Nanobody variants against a bacterial BrnT family toxin

Target, a BrnT family toxin: MKFEYDSEKSVSNHNKHGINFHEAQSLWEDPEYIEIPAITSDEPQFLVIGKINGKHWSGVITYRGECIRIISVRRSRKEEIDLYES

Starting nanobody, numbered sequentially along the chain: QLQLVESGGGLVQPGGSLRLSCEASGFPFSFYSMGWYRQAPGKQRELVAFIYVQGSTNYADSVKGRFTISRDNAKNTVYLQMNSLRPEDTAIYYCAKALGVRPRSGEFFIDYWGKGTPVTVSS

Predicted structure:
Amino acid sequence: MKFEYDSEKSVSNHNKHGINFHEAQSLWEDPEYIEIPAITSDEPQFLVIGKINGKHWSGVITYRGECIRIISVRRSRKEEIDLYES
Amino acid sequence: QLQLVESGGGLVQPGGSLRLSCEASGFPFSFYSMGWYRQAPGKQRELVAFIYVQGSTNYADSVKGRFTISRDNAKNTVYLQMNSLRPEDTAIYYCAKALGVRPRSGEFFIDYWGKGTPVTVSS
Repeated sequence: MKFEYDSEKSVSNHNKHGINFHEAQSLWEDPEYIEIPAITSDEPQFLVIGKINGKHWSGVITYRGECIRIISVRRSRKEEIDLYES
Repeated sequence: QLQLVESGGGLVQPGGSLRLSCEASGFPFSFYSMGWYRQAPGKQRELVAFIYVQGSTNYADSVKGRFTISRDNAKNTVYLQMNSLRPEDTAIYYCAKALGVRPRSGEFFIDYWGKGTPVTVSS
């Protein structure tokens, strides 16, 4: 898997949510990760839900060819955790 | 109102071909992965073919090389081209909309099913 992201957004995401986008790449190492579409007005986006070190994280991404662009990452909401564990 | 309407089923001889269509409405079609499932009498519903939003595809081993799934986002339609049909392909074929997927395992979270279109392969 190849990843890309805005480095300034990665730093601000770490300051706000406690994870940078390099660390967030570990979402794709979770064999149980979920991908669901996020309804947007622009390019298609997806919500990826997975575990990193026992914690649930939800990332917003888009695809750029075979490359995954990470847009934001935060702790998963209750309903996202419930879907992951169902 | 969300709808999935399948068509193109029927009776066909072994070795023949059919093309199934599923016209979708009531949701932003291009945002969702779509699939075809089938259910033979007395059996559980099984995955036949699946197409992801990005256009990649997944097939049941029993249909690889014979069936092709495709989509046309301009027409809100997903297709199943079925070639080299066999009697064991006889089933009701269902269009399915996925809420989401587990890409590693291939598990799909289907949140809406079409009514189905019957396919019979018999001499």

All structures and binding effects described here are computed predictions, not laboratory measurements.

G100E, in the nanobody's CDR3, appears to impair predicted binding relative to the starting design, which remains the current lead. Gly100 only grazes target Glu35 and Ile36. The glutamate adds only glancing contact with target Ile34 and Leu83, while binder Phe109 loses its packing against both. A charged side chain probably fits poorly beside this hydrophobic patch.

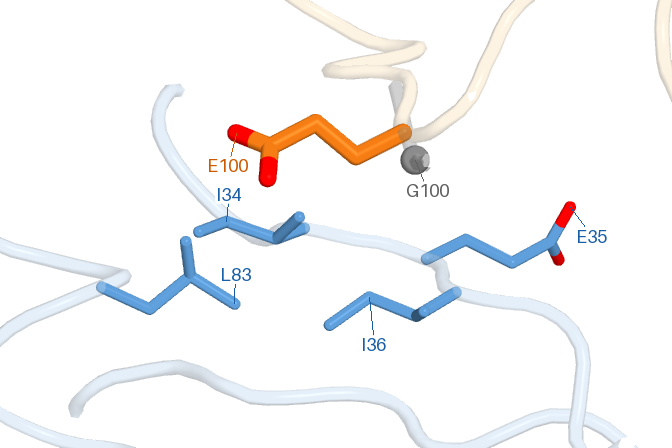
G100E near target Ile34, Glu35, Ile36 and Leu83, with the old side chain gray, the new one orange and target residues blue. Dashes in these pictures mark polar contacts in a single prediction; only those that persist from model to model count as bonds in the text.

In terms of predicted binding, R102E+S105F is a large step backward from the current lead. Binder Arg102 hydrogen-bonds to the target backbone at Glu32 and Tyr84, forms a salt bridge with Glu32 and lies against Ile34, whereas binder Ser105 just brushes target Pro31. The mutant cannot be placed reliably. Charge reversal is a plausible cause, but this pair cannot separate the two substitutions.

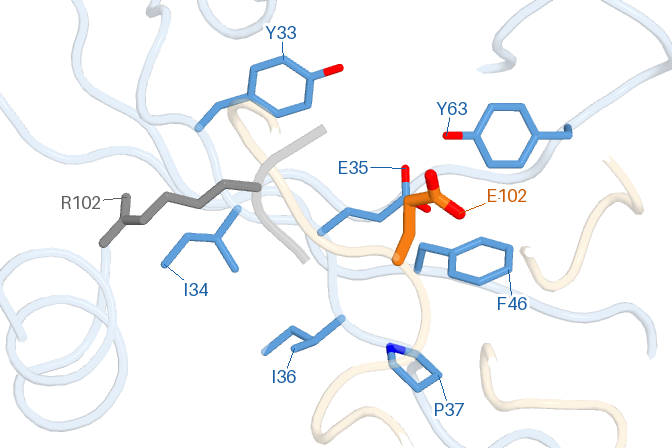
R102E, with the mutant overlaid on the earlier pose, and target residues including Tyr33, Ile34 and Glu35.

The V53I+R102Q mutant is predicted to associate far less readily than the current lead. It enlarges CDR2 residue Val53, which rests on target Phe46, and replaces Arg102 with a shorter, neutral side chain. No dependable complex emerges, and either substitution could contribute.

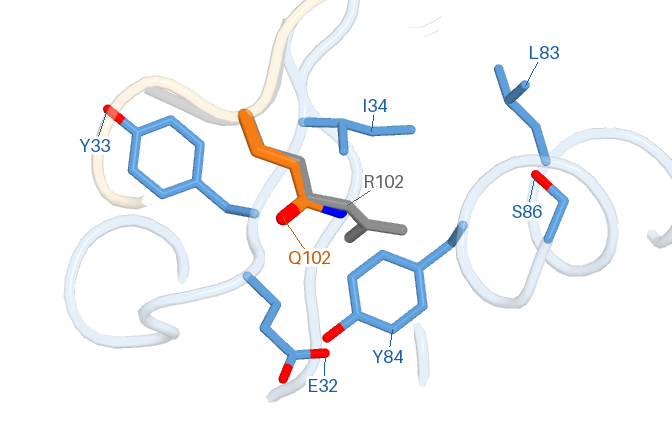
R102Q with target Glu32, Ile34, Tyr84 and their neighbors.

The Q54L mutant looks like a wash in the predictions and is not kept. Glutamine and leucine at this CDR2 position both sit against target Tyr63. Nearby, target Ile39 trades its contact with binder Tyr32 for one with binder Pro28, leaving the packing broadly similar.

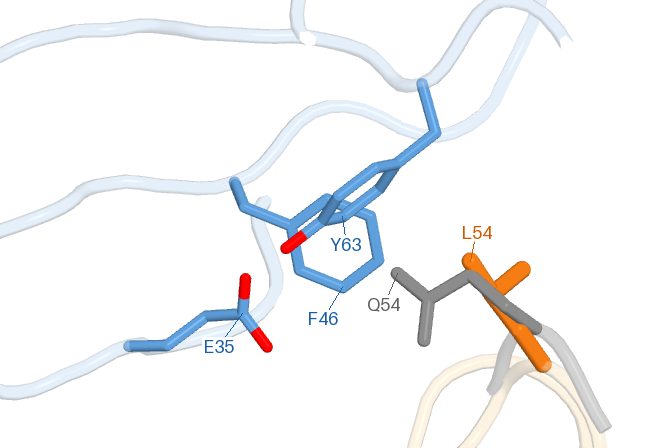
Q54L with target Glu35, Phe46 and Tyr63.

P103E appears to impair predicted binding severely. Pro103 in CDR3 lies against the ring of target Tyr33, and with glutamate there the binding mode becomes uncertain. Proline offers both a nonpolar surface and a constrained backbone, and the loop may need either or both.

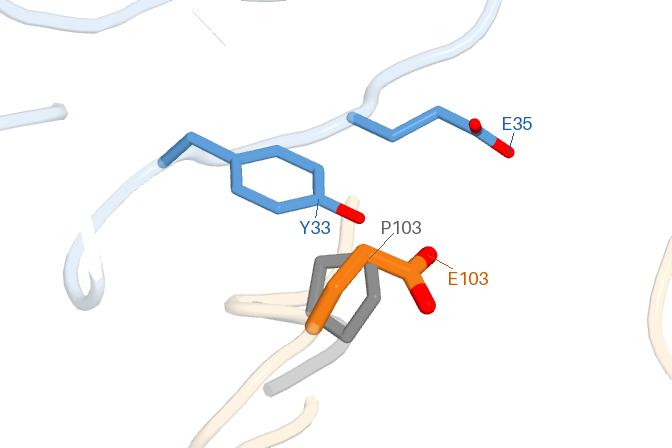
P103E with target Tyr33 and Glu35.

For modelled binding, P103R is also a large step backward. The proline's contact with target Tyr33 again gives way to an unresolved interface. Since opposite charges fare alike, losing the proline probably matters more than the sign of the new charge.

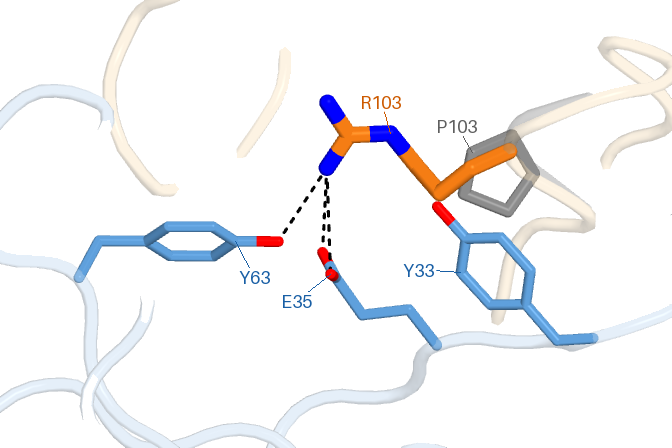
P103R with target Tyr33, Glu35 and Tyr63.

The R102V mutant is expected to associate far less readily than the current lead. This substitution stands alone, so replacing Arg102 is enough to lose a credible complex. Valine could in principle meet target Ile34, but its side chain cannot bond to target Glu32 or Tyr84.

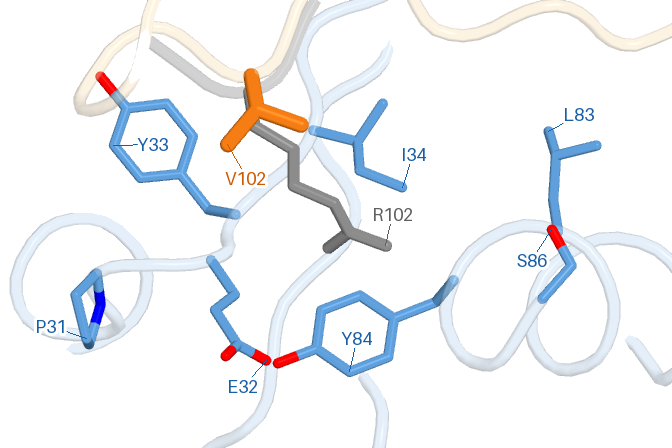
R102V among target residues including Glu32, Ile34 and Tyr84.

Y32V+G100R looks like a major setback in the predictions. It removes the CDR1 ring that covers target Pro37 and Ile39 and puts a long, charged side chain in place of binder Gly100. Lost packing and crowding are both plausible, but with no trustworthy structure and two substitutions, neither can be singled out.

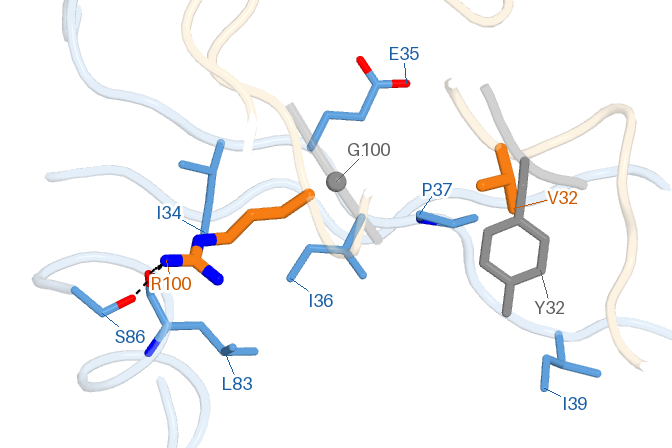
Y32V+G100R with target Ile34, Ile36, Pro37, Ile39 and their neighbors.

R104S appears to weaken predicted binding. Arg104 in CDR3 hydrogen-bonds to the backbone of target Trp28 and lies along Pro31 and Tyr33. Serine keeps contact with target Pro31 and bonds to its backbone, but no longer engages the other two. That shorter reach may matter in this version of the loop.

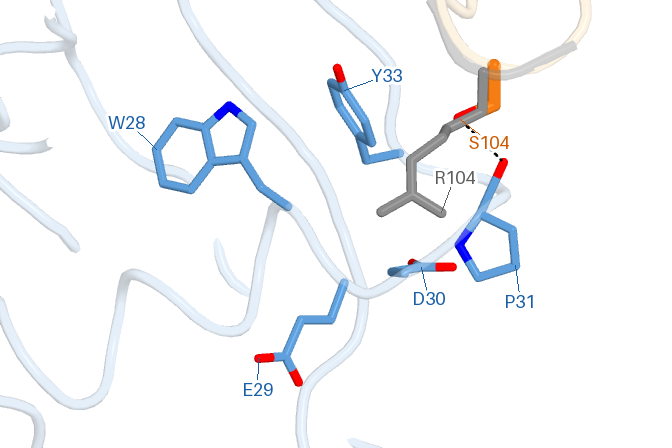
R104S with target Trp28 through Pro31, and Tyr33.

In computed binding, R102I falls far behind the current lead. As with valine, no reliable arrangement replaces the arginine's bonds to target Glu32 and Tyr84. Extra hydrophobic bulk seems unable to stand in for a long side chain tipped with hydrogen-bond donors.

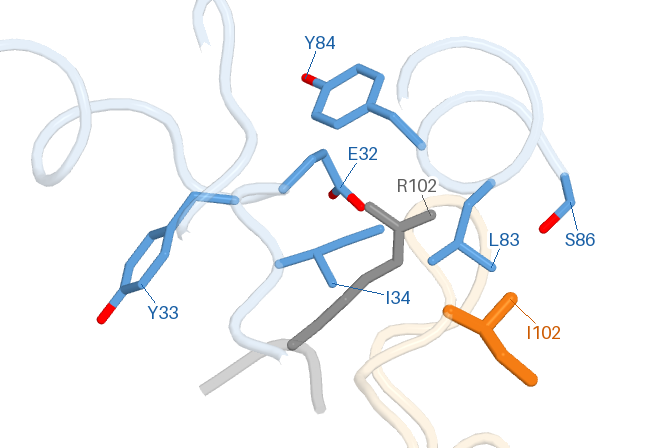
R102I, overlaid on the earlier pose, with target residues including Glu32, Ile34 and Tyr84.

The S105R mutant is predicted to associate more readily and becomes the current lead. Where the CDR3 serine only skims target Pro31, arginine packs against Pro31 and Glu32 and forms a salt bridge with the latter, which likely suits this acidic loop. Binder Phe31 also gains contact with target Pro37, and binder Arg104 bonds to the backbone of target Glu29, although binder Phe109 leaves target Leu83.

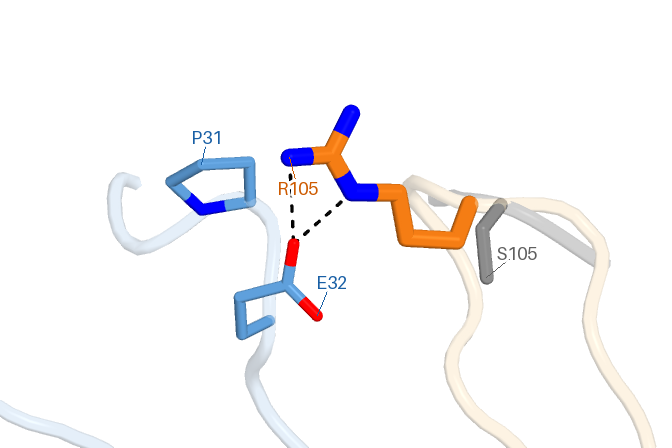
S105R with target Pro31 and Glu32.

The E107V+F108Y mutant looks like a further improvement in predicted binding, and both substitutions join Arg105 in the current lead. Neither CDR3 position touches the target consistently, before or after. The contacts therefore do not explain the gain, and neither substitution can be credited alone.

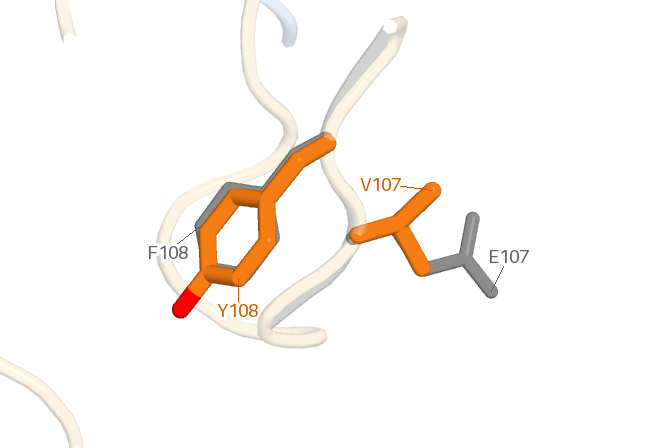
E107V+F108Y, with no target residue close enough to draw.

V101M appears to impair modelled binding and is dropped. Both valine and methionine at this CDR3 position make a main-chain hydrogen bond to the backbone of target Glu35. Binder Phe31 gains target Thr40 and loses Pro37, but that exchange offers no clear explanation.

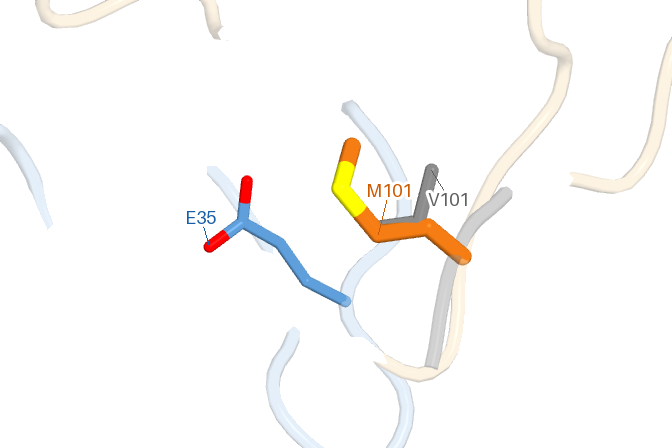
V101M with target Glu35.

In terms of predicted binding, Q54L+R104G is neither a gain nor a loss, and the current lead stands. Leucine keeps the contact with target Tyr63, while glycine gives up the bond to target Trp28 and only brushes Pro31 and Tyr33. Binder Arg102 gains packing against target Glu32, and binder Phe31 loses target Pro37. The contrast with R104S may arise because Arg105 now holds the same target loop, though glycine itself or the other substitutions could also matter.

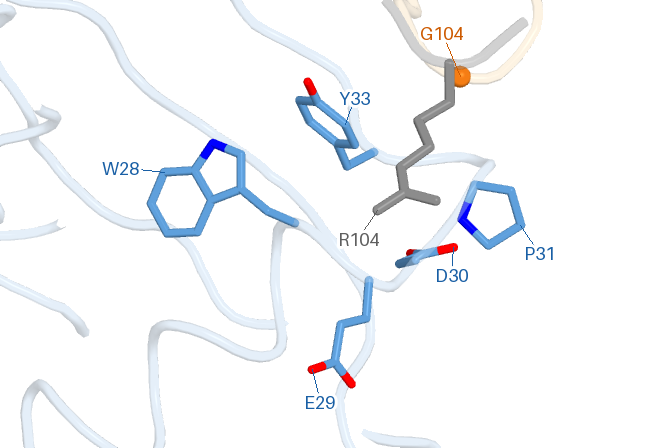
R104G with target Trp28 through Pro31, and Tyr33.

The F31V+Q54F mutant is expected to associate about as readily as the current lead and is not carried forward. In CDR1, valine retains target Pro37 and Pro44 but loses Ile39. In CDR2, phenylalanine reaches target Phe46 as well as Tyr63, and binder Phe109 regains target Leu83. The changes may offset each other, or each may matter little.

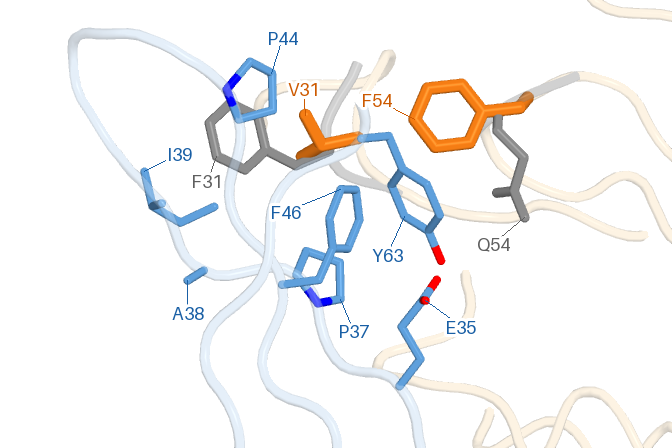
F31V+Q54F with target residues including Pro37, Ile39, Pro44, Phe46 and Tyr63.

L99W looks like an improvement in the predictions and enters the current lead. Leu99 in CDR3 makes only light contact with target Ile36 and Pro37, whereas tryptophan settles against Ile34, Ile36 and Leu83. Its broad ring probably covers this hydrophobic patch better. The gain comes even though binder Arg102 loses its salt bridge to target Glu32.

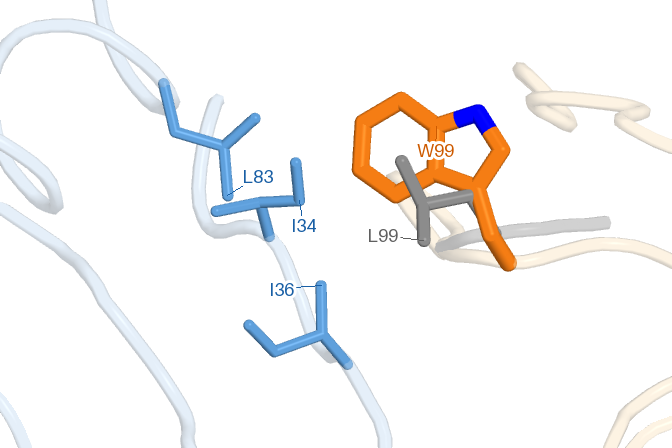
L99W with target Ile34, Ile36 and Leu83.

R105H appears to impair predicted binding, so arginine stays. Histidine hydrogen-bonds to target Glu32 and the Pro31 backbone and still lies against Glu32, but lacks the salt bridge and the Pro31 packing. Binder Arg102 recovers its own bridge to target Glu32, and binder Phe31 picks up target Ala38, without making up the difference. Arginine's length and dependable charge seem better suited to position 105.

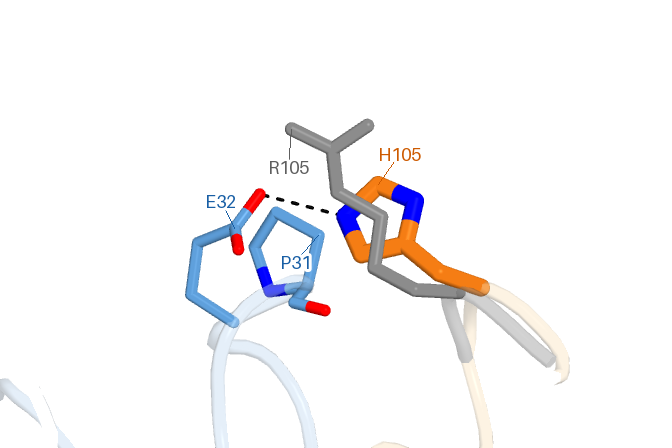
R105H with target Pro31 and Glu32.

The best design overall is L99W+S105R+E107V+F108Y, with a confidently modelled interface and far better predicted binding than the start: QLQLVESGGGLVQPGGSLRLSCEASGFPFSFYSMGWYRQAPGKQRELVAFIYVQGSTNYADSVKGRFTISRDNAKNTVYLQMNSLRPEDTAIYYCAKAWGVRPRRGVYFIDYWGKGTPVTVSS

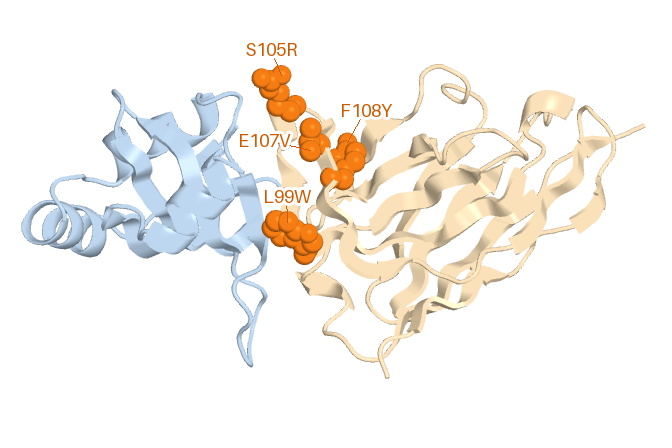
The whole final complex, with the target pale blue, the binder pale orange and side chains that differ from the start as orange spheres.

The predictions favor a binder whose CDR3 follows the target from Pro31 to Ile36. Binder Arg102 seems central, bonding to the target backbone at Glu32, Tyr84 and Ser86 in the final complex, although its salt bridge appears dispensable. Around it, the favored binder residues are Pro103 against target Tyr33, Val101 paired through its backbone with target Glu35, Arg105 for a salt bridge to target Glu32, and a large aromatic, Trp99, over target Ile34, Ile36 and Leu83. Binder Phe109 adds packing on target Ile34, and binder Val107 and Tyr108 are favored as a pair for reasons the contacts leave open.

Outside CDR3, the rings of binder Phe31 and Tyr32 cover target Pro37 and Ile39, while the small, nonpolar binder Val53 meets target Phe46 and Tyr63. Binder position 54 accepts glutamine or leucine, and positions 31 and 104 tolerate smaller residues in particular combinations. The predictions argue against replacing binder Arg102 or Pro103, putting a charged side chain at Gly100, or using methionine at 101 or histidine at 105. Serine at 104 is also disfavored, at least without Arg105 beside it.